Mutations in a minibinder against a Rotaria CRAL-TRIO domain-containing protein

A tryptophan marks the binding site on this CRAL-TRIO domain-containing protein from Rotaria, lying on a largely helical surface where nonpolar side chains meet lysines and arginines. All structures and binding effects described here come from computation rather than measurement.

Target sequence: MSLLRSSSKDDNDVDSDEVDGVISCVIDNIPVNIDAKTITPFKSVISSAGTLHEDNQTLVIALYGCWLPDHRLREYRYIMDQLFYYVYHKLEKLVVNDYVLIYFHGATPKHRTPDLKFLRKCYQMINFRLRKNLREVYVVHPTRWLRTIIALSRPFFSKKFYHKINYLYTIAELERQFPRNRLSIPAIIEHYQ

Starting binder sequence: MREQFIRELRELKERGASIEEMYDFISDFLEEHLEEDDEDEDEYLEEAYKILYGDDFYDNVDF

This is the structural model for those sequences.
């Protein structure tokens, strides 16, 4: 755990909302009850990685594809819906100013990759503030398959969102892009090519 | 080779293949036939885009 993650309030605010296995929140003025027990094994899919060194205000959010639920799980669709609500709730609580997403695709098999219908639904539910404050998206270790899917999925993205997507093919490129950030990169991803 | 790509992708669409099946075909074809950083890749993706969305745009929008 980095020194930046020792800010206990920001890291634990979502989890502190849990009462009796339920995280109650409001997403776009709709009350939502998140089944915390069901998504507990997958909470590591999203984490805060501190702020950009250059301004100390732009939040860095990491997403890890290799830890997404396996589509073969019995209640896969329910799990994914609950996990999306958790991720959205965490973003809403963490994001005050601009933010950057780093999506780590390394070591992510296809059976942990959400289908296009689900991704379109998630994109449509993201509110204007979270869309506006998103500065860049970095995709780390993009396979040709993933690059092809992103290119072909253009009708489902705004032009502004599509132009925010950047590919980083190696951890060295990632470190060059974020030379002064303290990124905690899990070992399984660090050893991926 | 471009003509083969277009013909095979159109055949997939005419048979009622899902969009995910067509995406997999496109990705597999590019992986097999084009080197990384091939200048022609954009041309294949533009043709694929036209086949996927130009003929059946409403179906792809509605999911």
């Amino acid at each position: 755990m980095s020194l930046l993650r020792s800010s206990s309030k920001d890291d634990n605010d979502v989890d502190s909302d849990e009462v009796d296995g339920v995280i109650s929140c409001v997403i776009d003025n709709i009350p939502v009850n998140i089944d915390a027990k069901t998504i507990t094994p997958f909470k590591s899919v999203i984490s805060s990685a501190g702020t950009l060194h250059e301004d100390n205000q732009t939040l860095v959010i990491a997403l890890y594809g290799c830890w997404l639920p396996d589509h073969r799980l019995r209640e896969y669709r329910y799990i994914m819906d609950q996990l999306f609500y958790y991720v959205y709730h965490k973003l809403e609580k963490l994001v005050v100013n601009d933010y950057v997403l780093i999506y780590f695709h390394g070591a992510t098999p296809k059976h942990r990759t959400p289908d296009l219908k689900f991704l379109r639904k998630c994109y449509q539910m993201i509110n204007f503030r979270l869309r506006k404050n998103l500065r860049e998206v970095y995709v780390v270790h993009p396979t040709r398959w993933l690059r092809t899917i992103i290119a072909l999925s253009r009708p489902f993205f705004s032009k502004k969102f599509y132009h925010k997507i950047n590919y980083l093919y190696t951890i060295a490129e990632l470190e060059r892009q974020f030379p002064r950030n303290r990124l905690s990169i899990p070992a399984i991803i660090e050893h991926y090519q | 080779m471009r003509e083969q790509f277009i013909r095979e992708l159109r055949e997939l669409k005419e048979r009622g293949a899902s969009i995910e099946e067509m995406y997999d075909f496109i990705s597999d074809f590019l992986e097999e036939h084009l080197e990384e950083d091939d200048e022609d890749e954009d041309e294949y993706l533009e043709e694929a885009y036209k086949i996927l969305y130009g003929d059946d745009f409403y179906d792809n929008v509605d999911f």

The binder has 63 residues, and every residue cited with a higher number belongs to the target. Initially, the binder's second helix lies against the target's Trp145, Thr148, Ile149 and Leu152, while its third helix meets Leu152 and Pro155. Acidic binder residues pair with Lys110, Arg144 and Arg147. Each mutant is made from, and compared with, the current lead, which at first is the starting design.

Introduced into this binder, p.Asp24Phe + p.Glu31Gly is predicted to be a major setback for binding. In the second helix, Asp24 forms a salt bridge with Lys110 and a hydrogen bond to Trp145, and Glu31 pairs with Arg144. Neither replacement can supply these bonds, and glycine may also loosen the helix. The mutant cannot be placed reliably on the target and is dropped.

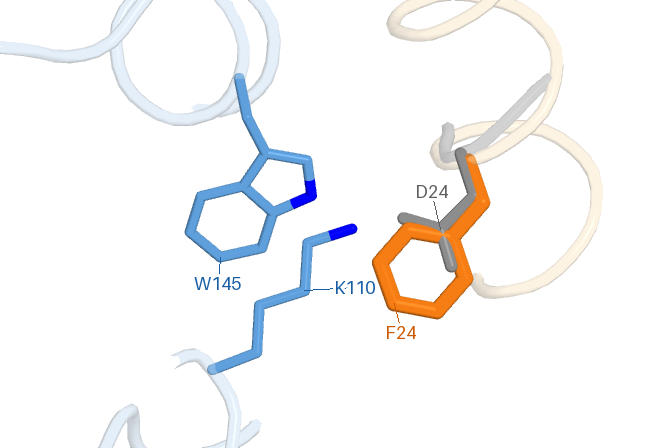
The p.Asp24Phe mutation overlaid on the lead's pose near Lys110 and Trp145, with the old side chain gray, the new one orange and target residues blue. Each close-up shows one of several predicted models, with close polar atoms joined by dashes; the discussion ignores those that don't recur across predictions.

Carrying p.Ser27Ala + p.Leu30Phe, the modelled complex appears far more stable than the starting one. Ala27 keeps the serine's contacts with Trp145 and Thr148 and adds Ile149. Phe30 rests against Thr148, whereas Leu30 offered a backbone hydrogen bond to Arg144. Nearby, Asp28 takes over the bonds to Lys110 and Trp145 from Asp24, Tyr23 reaches Ser153, and Glu31 exchanges its salt bridge with Arg144 for one with Lys110. A small nonpolar residue and a broad ring plausibly seat the second helix better, although their contributions cannot be separated. This mutant becomes the current lead.

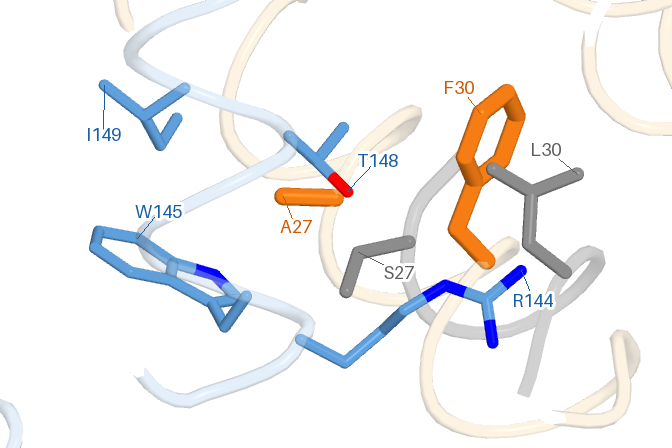
The p.Ser27Ala + p.Leu30Phe mutations beside target Arg144, Trp145, Thr148 and Ile149.

For p.Tyr53Asp, the prediction is a much worse binder. Tyr53, in the third helix, hydrogen-bonds to the backbone of Leu152 and lies against Pro155 and Phe156. Aspartate probably falls short of that backbone while bringing charge to a nonpolar patch. No dependable binding arrangement emerges, and Tyr53 stays.

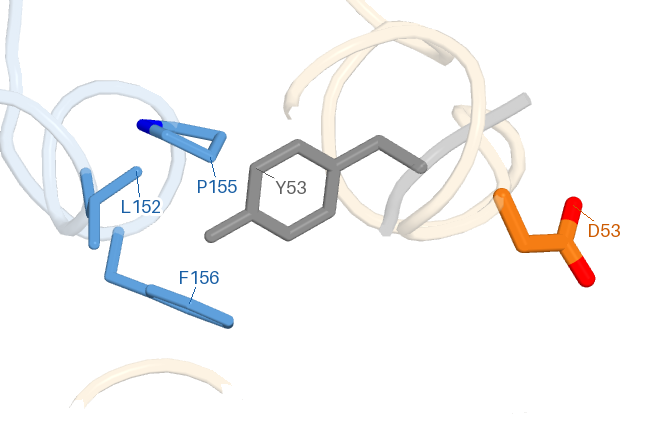
The p.Tyr53Asp mutation overlaid on the lead's pose near target Leu152, Pro155 and Phe156.

The affinity of p.Leu34Phe + p.Asp62Asn is estimated to be close to that of the current lead. Both positions are in loops. Leu34 only grazes Arg144, whereas Phe34 lies against it and makes a backbone hydrogen bond. Neutral Asn62, however, gives up the salt bridge to Lys159, and Glu31 loses Lys110. Gains and losses may cancel, and neither mutation is kept.

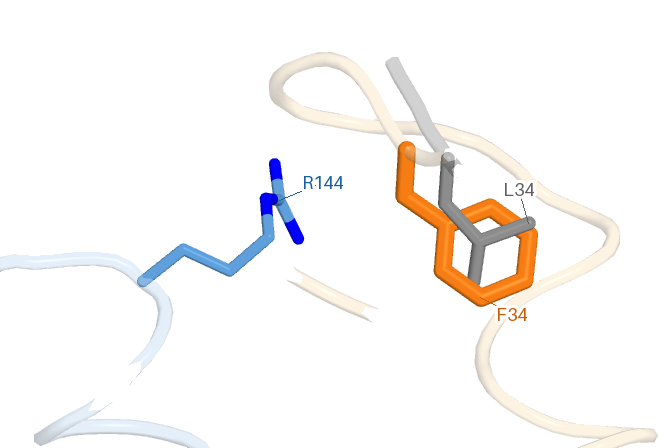
The p.Leu34Phe mutation beside target Arg144.

Carrying p.Glu36Asp + p.Tyr53Leu, the binder is expected to interact far more weakly than the current lead does. The shorter loop residue Asp36 no longer pairs with Arg147. Leu53 still touches Pro155 and Phe156 but has no hydroxyl for the Leu152 backbone, and the Glu31 salt bridge to Lys110 also disappears. Nonpolar contact seems unable to make up for these polar losses, and the pair is discarded.

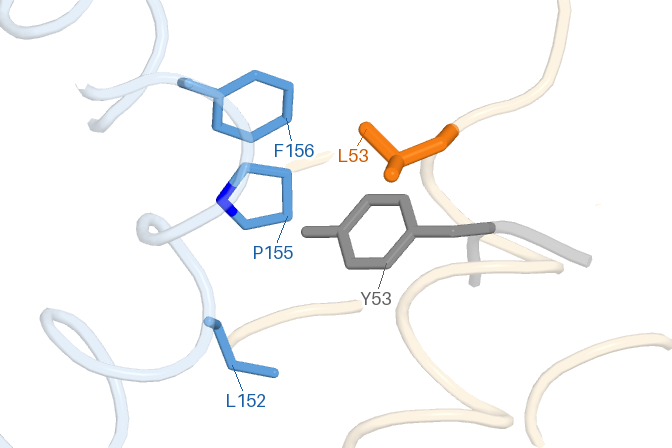
The p.Tyr53Leu mutation beside target Leu152, Pro155 and Phe156.

Introducing p.Glu20Trp + p.Phe30Asn is a large computed setback for binding. Glu20, in the second helix, lies along Leu116 and Lys117 and hydrogen-bonds to the Lys117 backbone. Tryptophan replaces it with uncharged bulk, while asparagine removes the ring that covers Thr148. Either could explain why the model finds no convincing placement, and the lead is unchanged.

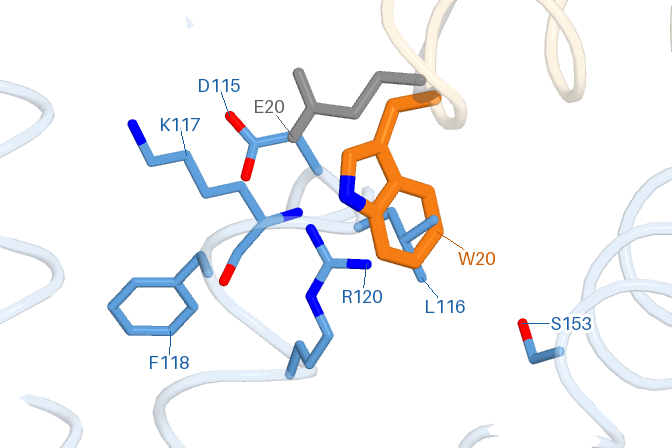
The p.Glu20Trp mutation overlaid on the lead's pose near target Asp115, Leu116, Lys117 and Arg120.

With p.Glu31Tyr + p.Glu35Gln, the predicted complex appears less stable than that of the current lead. Tyr31 forfeits the salt bridge to Lys110 and merely brushes Arg144. In the loop, Gln35 preserves the glutamate's backbone hydrogen bond to Arg144. Removing negative charge beside this basic surface is the likely cost, so both glutamates stay.

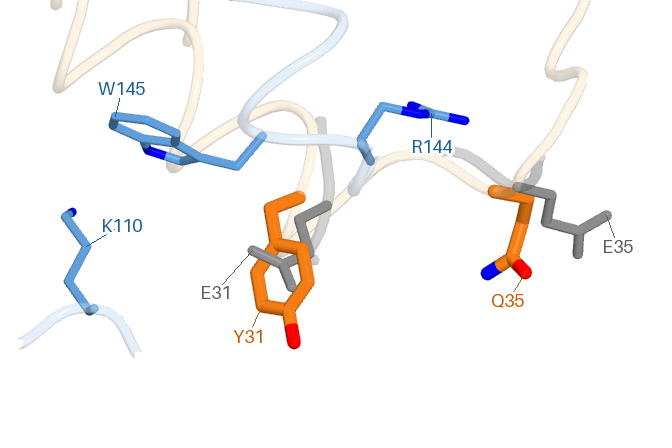
The p.Glu31Tyr + p.Glu35Gln mutations beside target Lys110, Arg144 and Trp145.

For p.Phe30Tyr + p.Glu35Asp, modelling indicates a much worse binder. The binder adopts a different pose, with Tyr30 against Trp145 instead of Thr148, and Asp35 against Arg72 instead of bonded to Arg144. The added hydroxyl or the shorter acid may disturb the original fit, but the contacts do not reveal which. Neither is retained.

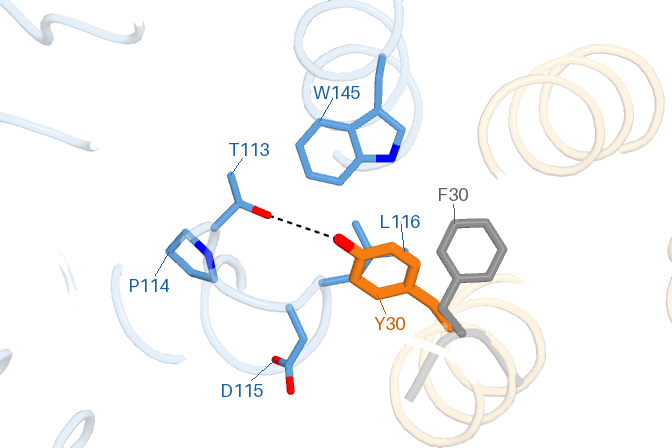
The p.Phe30Tyr mutation, with the earlier binder overlaid on the new pose, near target Pro114, Leu116 and Trp145.

The affinity of p.Glu20Leu is estimated to be far lower than that of the current lead. Leu20 meets Asp115, giving up the glutamate's contacts with Leu116 and Lys117, including the hydrogen bond. The binder shifts, separating Ile19 from Phe156, Tyr23 from Ser153 and Tyr49 from Ala151. A polar, acidic side chain here seems to help position the whole interface, consistent with the Trp20 mutant. Glu20 stays.

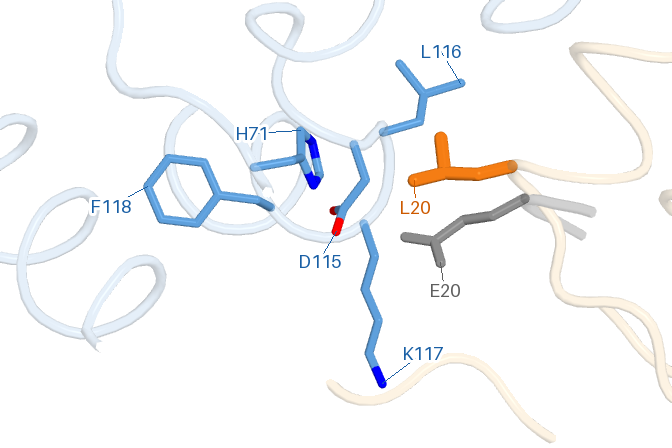
The p.Glu20Leu mutation beside target Asp115, Leu116 and Lys117.

Carrying p.Ile26Tyr + p.Phe57Ser, the binder forms a predicted interaction far weaker than that of the current lead. Ile26 in the second helix contacts Leu152, and Phe57 in the final loop contacts Pro155. Tyrosine may crowd the former site while serine uncovers the latter. With no credible bound structure to check this against, the cause remains open, and the pair is dropped.

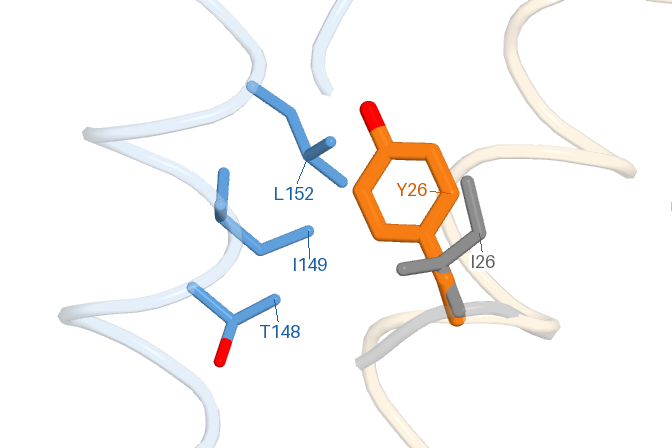
The p.Ile26Tyr mutation overlaid on the lead's pose near target Thr148, Ile149 and Leu152.

In this binder, p.Tyr53Glu is predicted to set binding back severely. As with aspartate, no reliable pose results. Glutamate is longer, but it offers neither a ring for Pro155 and Phe156 nor a hydroxyl for the Leu152 backbone, suggesting that length alone is insufficient. The tyrosine is kept.

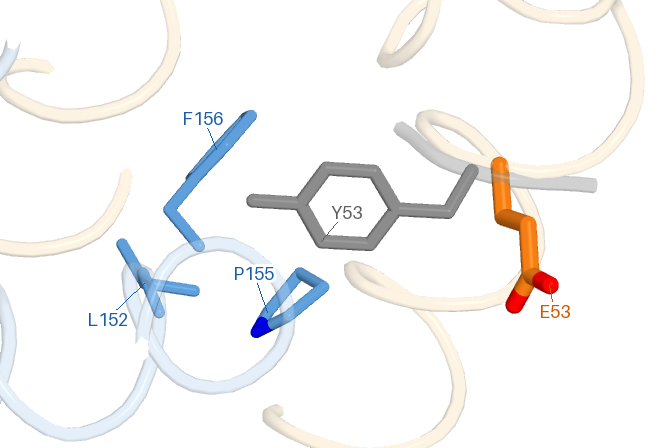
The p.Tyr53Glu mutation overlaid on the lead's pose near target Leu152, Pro155 and Phe156.

Carrying p.Phe30Ser, the computed complex appears much less stable than that of the current lead. Contact between this position and Thr148 is lost, and the binder settles differently, with Ser30 just skimming Trp145. This single mutation shows that Phe30 matters in the lead. Together with the asparagine and tyrosine mutants, it suggests a preference for a large side chain without polar groups. Phe30 stays.

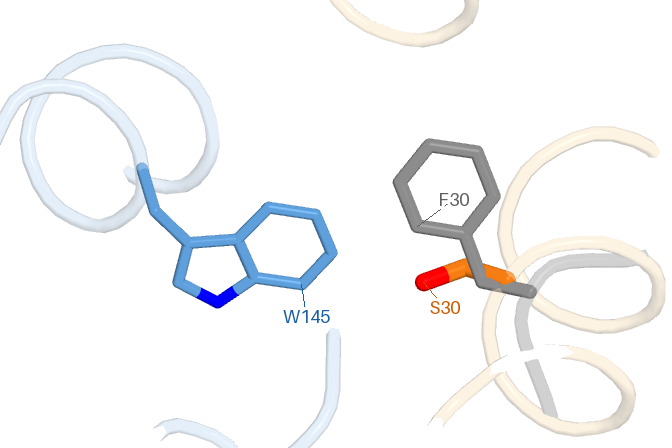
The p.Phe30Ser mutation, with the earlier binder overlaid on the new pose, near target Trp145.

For p.Asp24Ser, the prediction is a better binder. With Asp28 now serving Lys110, Asp24 has only a glancing contact with Trp145, and Ser24 is similarly peripheral to Leu116 and Trp145. The gains lie elsewhere: Glu20 forms a salt bridge with Arg120, and Glu31 settles against Trp145. Shedding an unpaired charge without adding bulk may let the second helix sit more comfortably. This mutant becomes the current lead.

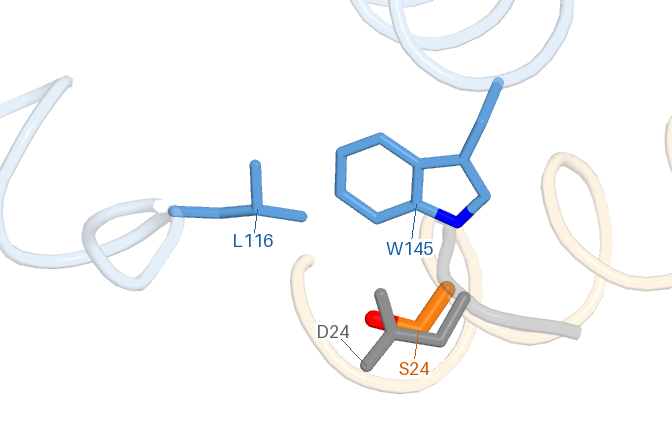
The p.Asp24Ser mutation beside target Leu116 and Trp145.

The affinity of p.Tyr23Phe + p.Glu46Lys is estimated to be higher than that of the current lead. Phe23 loses the tyrosine's hydrogen bond to the Leu152 backbone but keeps Ile149, Leu152 and Ser153 as neighbors and adds Leu116 and Phe156. Position 46, in the third helix, makes no lasting target contact with either side chain. Asp62 pairs with Lys159 in this model, while Leu45 leaves Ala151. Fuller nonpolar burial of the ring is a plausible explanation, although an indirect effect of Lys46 cannot be excluded. Both mutations are carried forward.

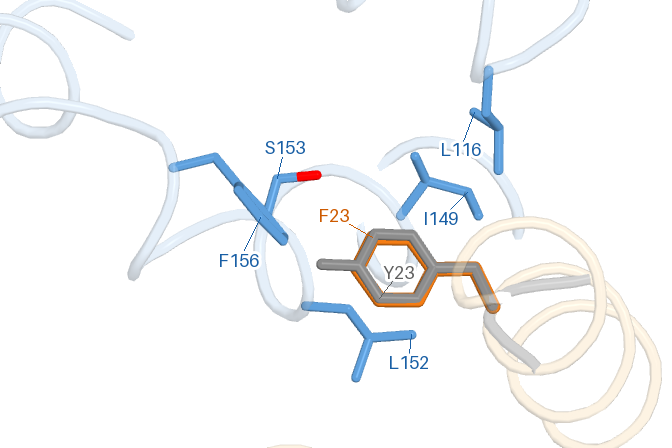
The p.Tyr23Phe mutation beside target Leu116, Ile149, Leu152, Ser153 and Phe156.

Carrying p.Asp28Phe + p.Tyr53Met, the binder is expected to interact much more weakly than the current lead does. Phe28 cannot form the aspartate's bonds to Lys110 and Trp145 and scarcely reaches the latter, while Met53 holds no steady contact with the target. Ala27 loses Ile149, and Glu20 leaves Lys117 and Arg120 to approach the like-charged Asp115. New hydrogen bonds from Glu20 to the Leu116 backbone and from the Phe30 backbone to Arg144 apparently do not compensate. The mutant is discarded.

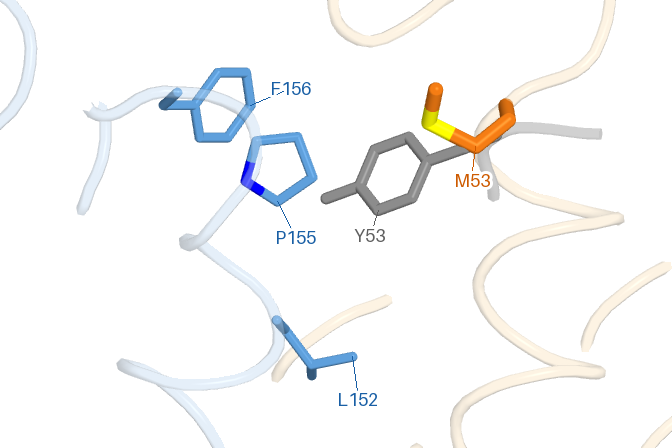
The p.Tyr53Met mutation beside target Leu152, Pro155 and Phe156.

The best design overall carries p.Tyr23Phe + p.Asp24Ser + p.Ser27Ala + p.Leu30Phe + p.Glu46Lys. It is predicted to bind far better than the starting design, and its interface is modelled with confidence.

Final binder sequence: MREQFIRELRELKERGASIEEMFSFIADFFEEHLEEDDEDEDEYLKEAYKILYGDDFYDNVDF

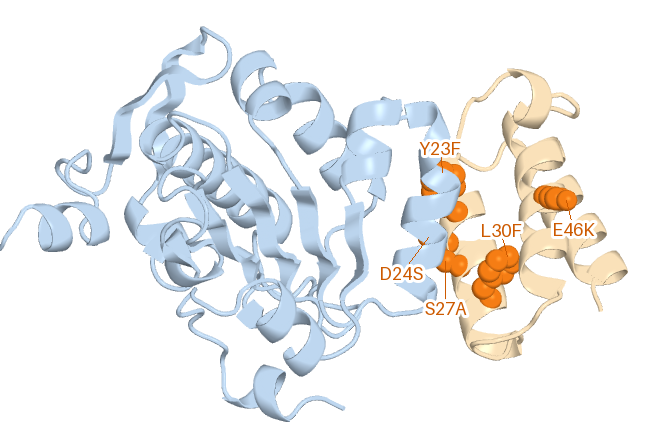
The whole final complex, with the target pale blue, the binder pale orange and side chains that differ from the start as orange spheres.

Against this target, the predictions favor a nonpolar center on the binder's second helix: phenylalanine at 23 between Leu116 and Phe156, alanine at 27 against Trp145, Thr148 and Ile149, and phenylalanine at 30 over Thr148. Position 24 is better served by a small neutral residue. In the third helix they favor tyrosine at 53, which combines a ring against Pro155 and Phe156 with a hydrogen bond to the Leu152 backbone. Ile26 and Phe57 add nonpolar contact, though they are tested only together.

Around this center, the predictions favor acids that reach the target's basic residues: Glu20 for Arg120, Asp28 and Glu31 for Lys110, and Glu36 for Arg147, with only Glu20 tested alone. The changes to avoid are replacing these acids with bulky uncharged or shorter side chains, putting a polar group at 30, and exchanging Tyr53 for an acidic or, less certainly, an aliphatic residue.